# Reshaping a nanobody against a yippee-like protein

A cysteine flanked by glycine and alanine sits in a loop of the target, Protein yippee-like from Brassiceae (the sequence may be one domain of it). The starting nanobody was modelled against this loop and its surroundings. All structures and binding effects described here were computed, and none should be taken as an experimental result.

Target sequence: MGRVFVIELEGPAYTCIECHTHIGVPSDIISKEIEEVFDIHDNDIIYDFSRLFNTFPAENTFYSALQNIFCVGCANIIGIHNISQVDEGGPTTYWAMRKILHGPEGSDDEV

Starting nanobody: EVQLVESGGGVVQPGGSLRLSCVASRIDHILKIVAWYRQTPGNQRDWLATIWDDDSTNYADSVKGRFTVSRDNAKNTVYLQMNSLRPEDTALYYCRDQLYDYWGQGTLVTVSS

Here is the predicted structure of the unmutated complex.
């Protein structure tokens, strides 16, 4: 499979902590407090995005509906793509670990 | 339980070359997506390069043009060819299996002026 073409996002963006590839934008955040996250606990902060960019999914799903997703720049893990609602016409969502993202410059999440 | 094993580190003069190797501790663990990192004392590990299962690659700007990552699927081995080495390349070099987050113990490269 290899990696996809890298897209450069306009404006302040969340970027991969390792290689600084653009991953998402603040306007796509659904929630900064998601309730159900597998294998993530305690002080791990998870953001729910309506879309992410410059990521690729694992070949396999787990629990029939969840895929690990990775950065196209360096293959570092980003989070999970949830497709559990797609058969019902619902949205897909992306659960990204905040700790693997640099927040946008000049934003409340810069660091 | 899988560990990665780096080898090929050593002492070299500036402008010299080294080739590092990365293998898995278990013969049945196939390396697919592998990245190289390096670390100097007191600093976080720096990403250098990644090779994907289709042999596509990407490099950090600091090493692009000087370092080449490659693989030999018959030997289940990933290599890092380092050319035009500089004193600032002195570091402990690690390989990482990106799909399973397995690391090696590292191999030391010293470039002495």
């Amino acid at each position: 499979m290899g990696r996809v073409f890298v897209i450069e996002l306009e404006g302040p963006a969340y970027t991969c902590i390792e290689c600084h590839t653009h991953i998402g934008v603040p306007s796509d955040i659904i929630s900064k407090e998601i309730e159900e996250v597998f294998d993530i606990h305690d002080n791990d902060i998870i953001y729910d995005f309506s879309r992410l960019f410059n990521t690729f999914p694992a070949e396999n799903t787990f629990y029939s509906a969840l895929q690990n997703i990775f950065c196209v720049g360096c293959a570092n893990i980003i989070g999970i793509h949830n497709i559990s609602q797609v058969d019902e016409g619902g949205p897909t969502t992306y659960w990204a670990m905040r700790k693997i993202l640099h927040g946008p410059e000049g934003s409340d999440d810069e660091v | 339980e899988v560990q990665l094993v780096e080898s090929g580190g050593g002492v070299v003069q500036p402008g010299g070359s080294l080739r590092l190797s990365c293998v898995a501790s278990r013969i049945d663990h196939i390396l697919k997506i592998v990245a190289w990192y390096r670390q100097t004392p007191g600093n976080q590990r720096d990403w250098l390069a990644t090779i994907w299962d289709d042999d596509s690659t990407n490099y950090a700007d600091s090493v692009k043009g000087r370092f080449t990552v490659s693989r030999d699927n018959a030997k289940n081995t990933v290599y890092l060819q380092m050319n035009s080495l500089r004193p600032e390349d002195t570091a402990l070099y690690y390989c990482r299996d990106q799909l399973y987050d397995y690391w090696g113990q590292g191999t030391l490269v010293t470039v002495s002026s």

The cysteine is target C74. Residues are numbered sequentially along each chain, without an antibody numbering scheme. A script chose the substitutions, and each mutant was built on the running best and compared with it.

## 1. T50Y/T57I/L99V

T50Y/T57I/L99V was predicted to diminish binding greatly, and the starting design remained the running best. In CDR2, T50 had rested against target C74 and hydrogen-bonded to its backbone, while the backbone of T57 bonded to target R3. L99, in CDR3, only grazed target F70. The mutant could not be placed reliably. Tyrosine may have been too bulky beside the cysteine, though any of the three substitutions could have contributed.

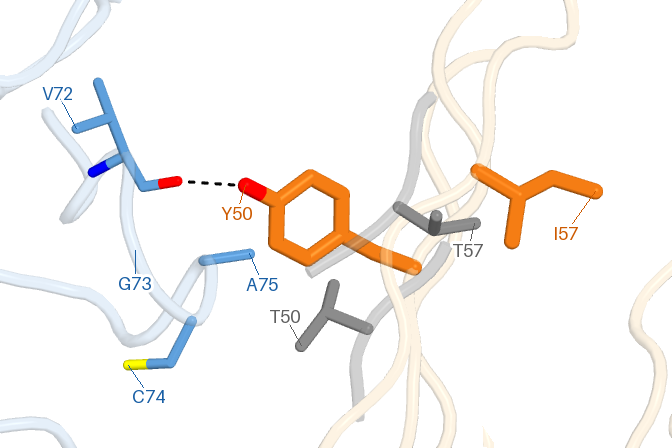
T50Y and T57I near target V72, G73, C74 and A75, with old side chains in gray, new ones in orange and target residues in blue. In every panel, a dashed line is a polar contact in that particular model; a bond that most other predictions lack is treated as absent in the text.

## 2. T50I/W52K/T57N

By the model, T50I/W52K/T57N was far less likely to bind. The CDR2 residue W52 had spread across target G2, R3 and the stretch from V72 to A75. Lysine replaced that broad ring with a flexible, charged chain, and isoleucine removed the hydroxyl at position 50. Either could explain why no dependable complex emerged, and T57N could not be cleared.

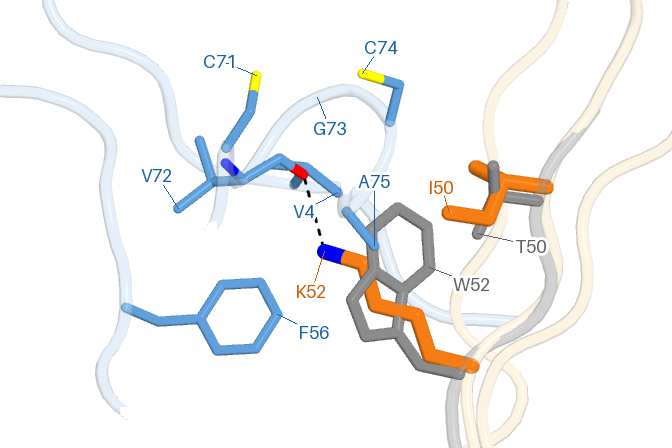
W52K and T50I beside target F56, V72, C74 and A75.

## 3. D53E/S56A

The CDR2 pair D53E/S56A was predicted to be damaging. D53 had hydrogen-bonded to the backbone of target M1, and S56 had brushed target G2 and R3. The model found no convincing arrangement for the mutant. Glutamate keeps the charge but reaches farther, which might have spoiled the bond, while alanine lacks serine's hydroxyl.

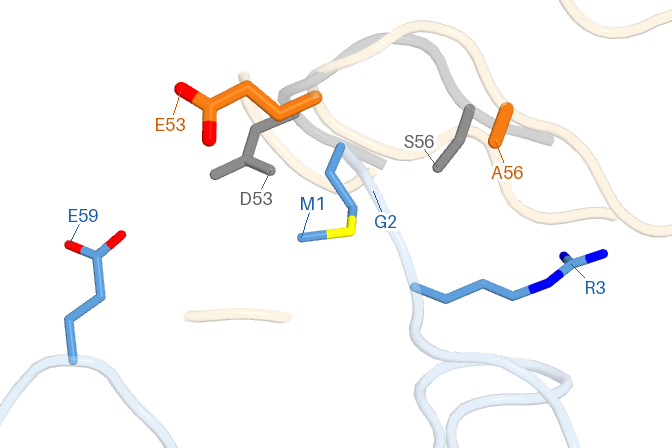
D53E and S56A with target M1, G2, R3 and E59.

## 4. T57L/Q98T

A large loss of binding was predicted for T57L/Q98T. Q98, in CDR3, had lain against target A75 and hydrogen-bonded to the backbone of target C74. Threonine is shorter and branched, so it may have fallen short of that loop. Leucine could in principle keep the backbone bond from position 57 to target R3, but the mutant's placement was too uncertain to tell.

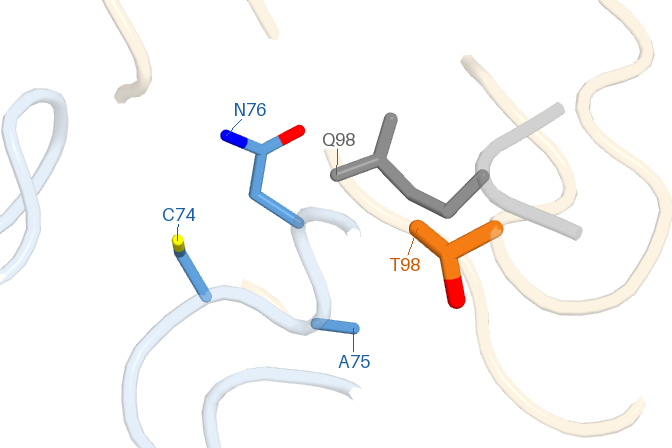
Q98T next to target C74, A75 and N76.

## 5. S56G

S56G alone made the nanobody less likely to bind, by the model, and left its position unresolved. The faint contact of S56 with target G2 and R3 hardly explained this. Serine may instead have helped to hold CDR2 in shape.

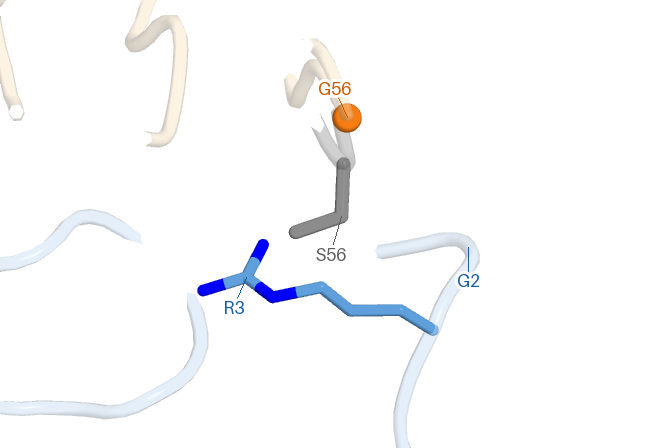
S56G near target G2 and R3.

## 6. T50G

T50G was predicted to be severely damaging. Glycine removed the side chain that had nestled against target C74, along with its hydrogen-bonding hydroxyl, and no trustworthy complex was obtained. In this design, the threonine appeared to be an important support.

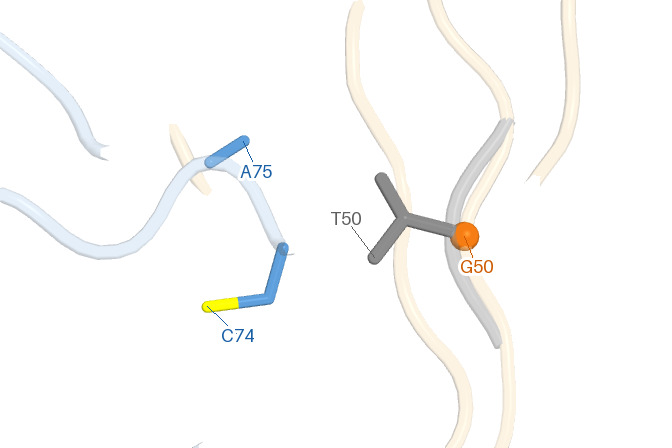
T50G at target C74 and A75, with the mutant laid onto the earlier design's pose.

## 7. W52F/D54N/Q98K

W52F/D54N/Q98K was predicted to boost binding and became the running best. The smaller ring of F52 kept target V72, C74 and A75, let go of target G2, R3 and G73, and reached target F56. In CDR2, N54 had no lasting contact where D54 had touched target G2.

K98 stayed against target A75 but traded the backbone bond to target C74 for a salt bridge with target E18 and a hydrogen bond to target N76. The nanobody's R96, in CDR3, switched from N76 to a salt bridge with E18, which framework Y37 also touched and hydrogen-bonded. Both aromatic fit and charge pairing could have helped.

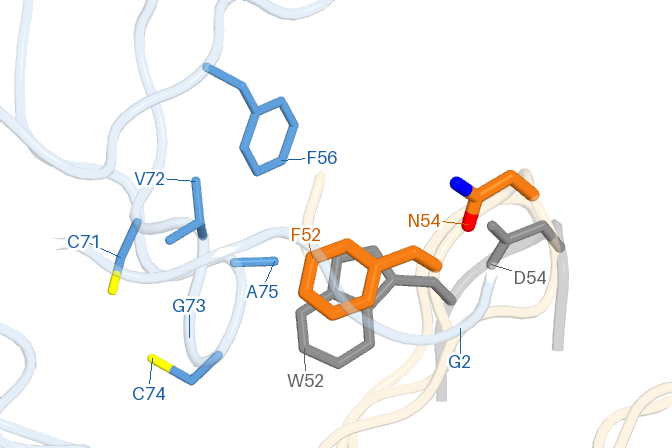
W52F and D54N with target G2, F56, V72, C74 and A75.

## 8. I33L/S56Y

The model rated I33L/S56Y much less likely to bind. I33, in CDR1, had leaned on target F56, and S56 had just reached target R3. Leucine branches differently from isoleucine and may have met the ring less well, while tyrosine added considerable bulk to CDR2. Without a reliable complex, the two effects could not be separated.

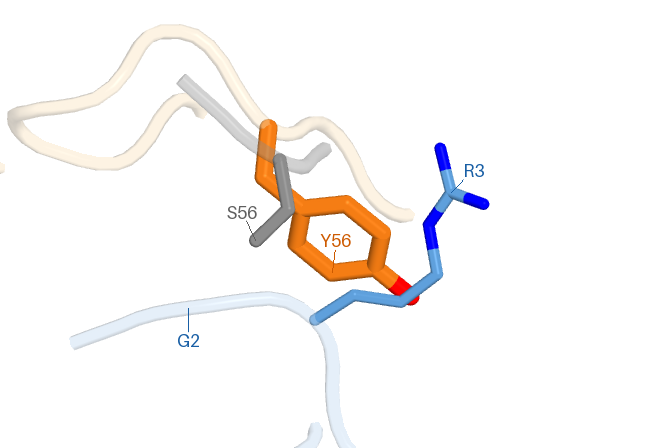
S56Y beside target G2 and R3.

## 9. K98E/Y100I

K98E/Y100I was predicted to diminish binding sharply, with no settled placement. K98 had paired with target E18, so glutamate probably turned attraction into repulsion. Y100, also in CDR3, had no persistent target contact to lose, although isoleucine could have altered the loop.

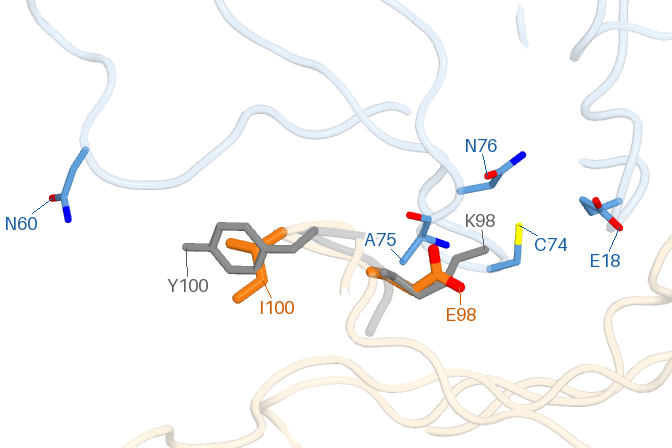
K98E and Y100I with target E18, N60, A75 and N76.

## 10. F52R/N58Q

F52R/N58Q was also predicted to be highly damaging. Arginine put a charge where F52 had met the largely nonpolar target F56, V72, C74 and A75. Glutamine lengthened the CDR2 residue N58, which had hydrogen-bonded to the backbone of target G73. Either mismatch might have been why the model could not seat this mutant.

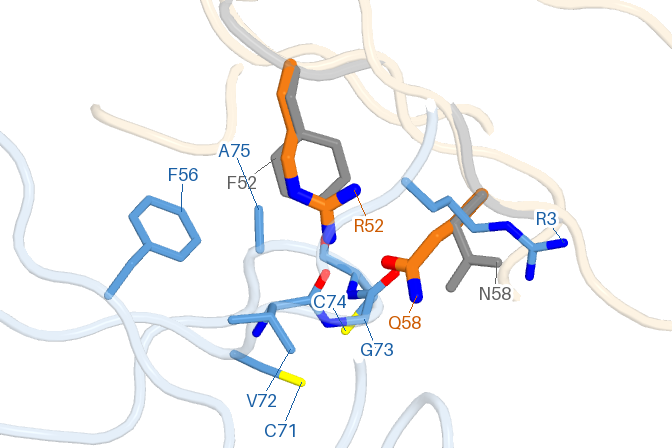
F52R and N58Q near target F56, V72, G73 and C74, with the mutant laid onto the earlier design's pose.

## 11. K98Q/Y100G

K98Q/Y100G was predicted to be advantageous and was carried forward. The restored Q98 gave up the links to target E18 and N76, regained the backbone bond to target C74 and stayed against target A75. The nanobody's R96 bonded to N76 again, while Y37 left E18 and F52 left target F56.

Neither tyrosine nor glycine at position 100 touched the target steadily, so any benefit from glycine may have come through CDR3 flexibility. The lysine salt bridge was evidently dispensable in this combination.

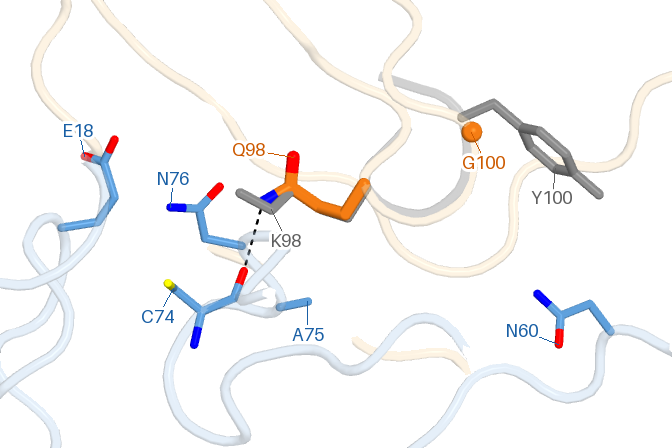
K98Q and Y100G with target E18, N60, C74, A75 and N76.

## 12. T50G

On this background, T50G was predicted to boost binding, giving a new running best. Glycine lost the hydrogen bond to target C74 and only skimmed that residue, and the nanobody shifted. Y37 now hydrogen-bonded to target N76 and to the backbone of target I77, and also rested against I77. In exchange, framework W47 left target C19, R96 lost its bond to N76, and Q98 lost its bond to C74.

The same substitution had been severely damaging in mutant 6. Removing the side chain seemed to open a better arrangement only in the company of F52, N54 and G100, or some of them.

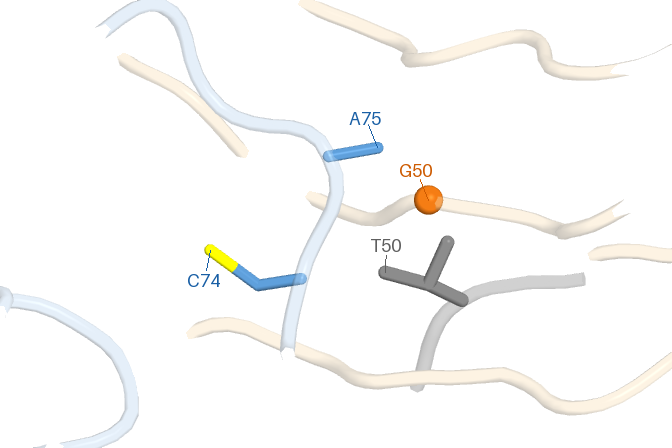
T50G beside target C74 and A75.

## 13. F52Y/N58Y/D101Y

F52Y/N58Y/D101Y was far less likely to bind, by the model. F52 had covered target F56 and V72 through A75, and N58 had touched target C74 while bonding to the G73 backbone. D101, in CDR3, had contacted target A58 and hydrogen-bonded to target N68. The mutant had no credible placement, perhaps because large rings displaced two short polar side chains, or because the added hydroxyl at 52 fitted poorly.

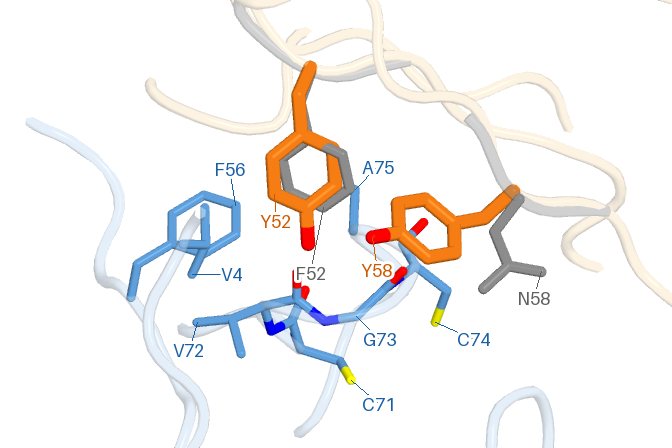
F52Y and N58Y near target F56, V72, G73 and C74, with the mutant laid onto the earlier design's pose.

## 14. H29Y/G50T/N54D

For H29Y/G50T/N54D, the prediction was a steep drop in binding. T50 recovered its contact and hydrogen bond with target C74, and the nanobody shifted. W47 returned to target C19, R96 bonded to target N76 and F52 reached target R3, but Y37 lost its hold on target N76 and I77.

Position 29, in CDR1, had no steady contact either way, and position 54 stayed at the fringe of target G2 and R3. The reversal of mutant 12's contacts pointed to threonine, without isolating it.

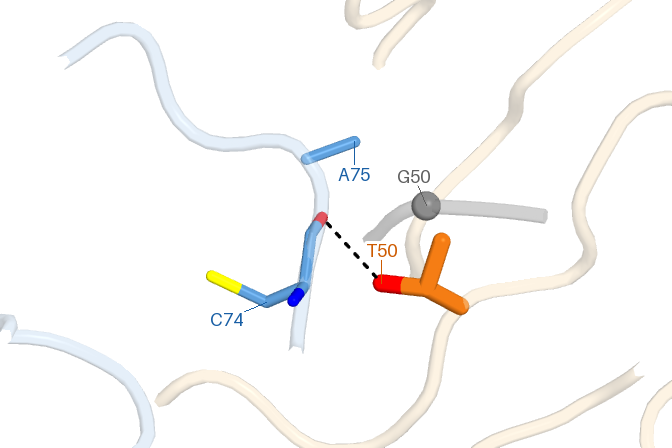
G50T next to target C74 and A75.

## 15. N54Q/L99F/D101S

N54Q/L99F/D101S was predicted to diminish binding strongly, and its complex was uncertain. L99 had fitted against target F56 and E59, with a backbone-to-backbone hydrogen bond to E59. Phenylalanine may have crowded that spot, and serine may have been too short to replace D101 at target N68. N54 had little direct contact to lose.

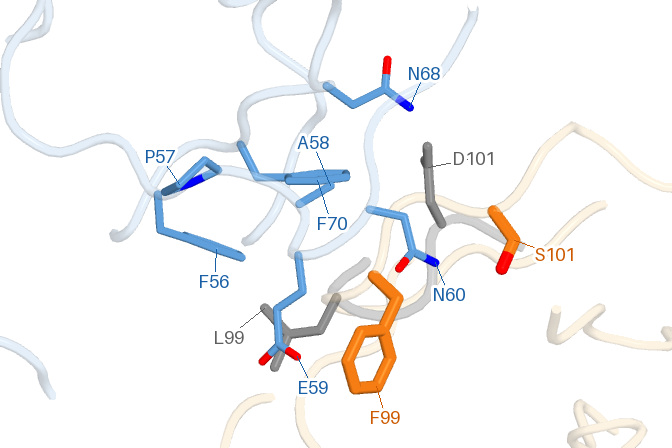
L99F and D101S with target F56, A58, E59 and N68.

## 16. F52W

Reverting F52W on its own was predicted to be damaging. Tryptophan kept target F56, V72, C74 and A75 but lost target G73. This isolated a preference for phenylalanine in the running best, plausibly because the smaller ring sat more snugly along the loop.

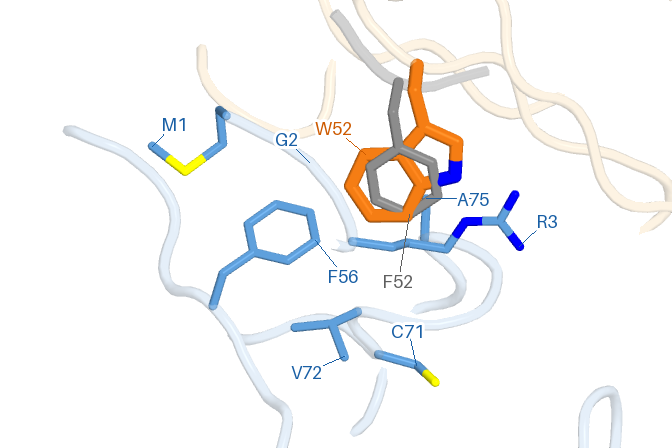
F52W among target F56, C71, V72 and A75.

## 17. G50D/R96H

By the model, G50D/R96H was much less likely to bind. R96 had stretched across target F70 and I77, and G50 had lain next to target C74. The mutant adopted a different pose, with D50 grazing target L66 and H96 grazing target N68. A charged side chain at 50, a shorter one at 96, or both may have dislodged it.

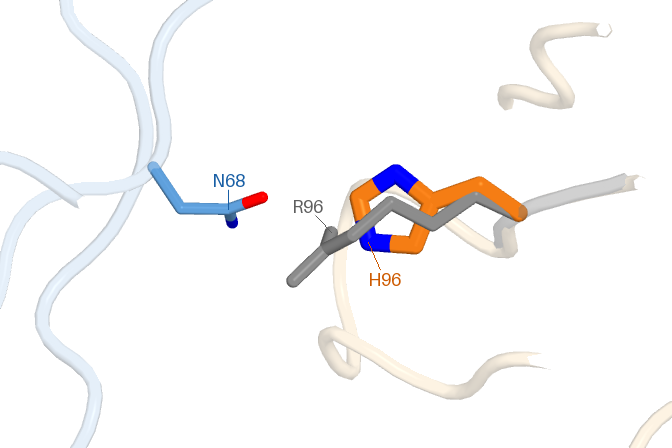
R96H near target N68, with the old binder laid onto the new pose.

## 18. R96L

R96L alone was predicted to be very damaging, and the model could no longer position the nanobody. Although arginine's neighbors, target F70 and I77, were hydrophobic, leucine could not stand in for it. The length of arginine, or its charged tip, probably mattered.

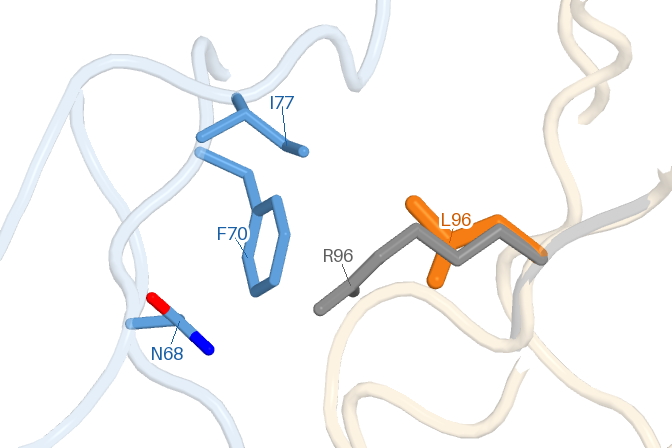
R96L with target N68, F70 and I77, the mutant laid onto the earlier design's pose.

## 19. N54D/L99H

N54D/L99H was predicted to diminish binding substantially. H99 lost leucine's contact with target F56, hydrogen-bonded to target E59, and moved its backbone bond from E59 to target N60. D54 lost its faint touch on target G2 and R3.

Elsewhere, the nanobody's A35, Y37 and F52 gained contacts with target A75, N76 and R3, respectively. However, Y37 stopped leaning on target I77, and R96 left both F70 and I77. The new contacts apparently did not repay the lost hydrophobic ones, although N54D may have shared the blame.

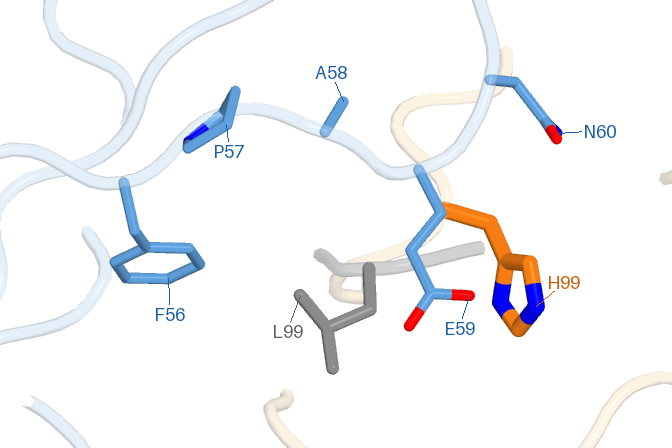
L99H beside target F56, E59 and N60.

## The final design

Mutant 12 was the best overall. It differed from the start by T50G/W52F/D54N/Y100G, had a confidently modelled interface and was predicted to be far more likely to bind.

Final nanobody: EVQLVESGGGVVQPGGSLRLSCVASRIDHILKIVAWYRQTPGNQRDWLAGIFDNDSTNYADSVKGRFTVSRDNAKNTVYLQMNSLRPEDTALYYCRDQLGDYWGQGTLVTVSS

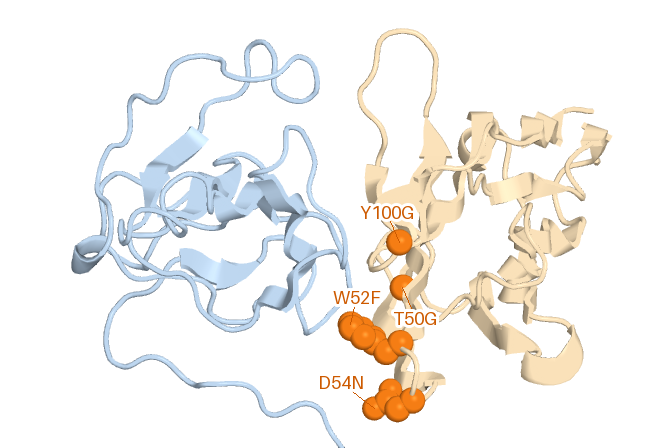
The final complex, with the target in pale blue, the nanobody in pale orange and side chains that differ from the start as orange spheres.

## What the predictions favor

The predictions favored a close fit around the target loop from V72 to I77. That meant phenylalanine rather than tryptophan at nanobody position 52, with the short amide of N58 at the target G73 backbone and Q98 at the A75 backbone. Glycine was preferred at 50, but only in the design already carrying F52, N54 and G100. The framework contributed too: W47 met target C74, Y37 bonded to target N76 and I77, W103 touched I77, and Q44 bonded to target D44 and K99.

Beside that loop, the favored design covered target F56 with the nonpolar I33 and L99, laid the long side chain of R96 over target F70 and I77, and offered the short, polar D101 to target N68.

The clearest things to avoid were shortening R96 and stripping the side chain from S56. Bulk at 50, charge at 50 or 52, an acid at 98 and rings at 58, 99 or 101 also accompanied large predicted losses, though only in combination with other substitutions.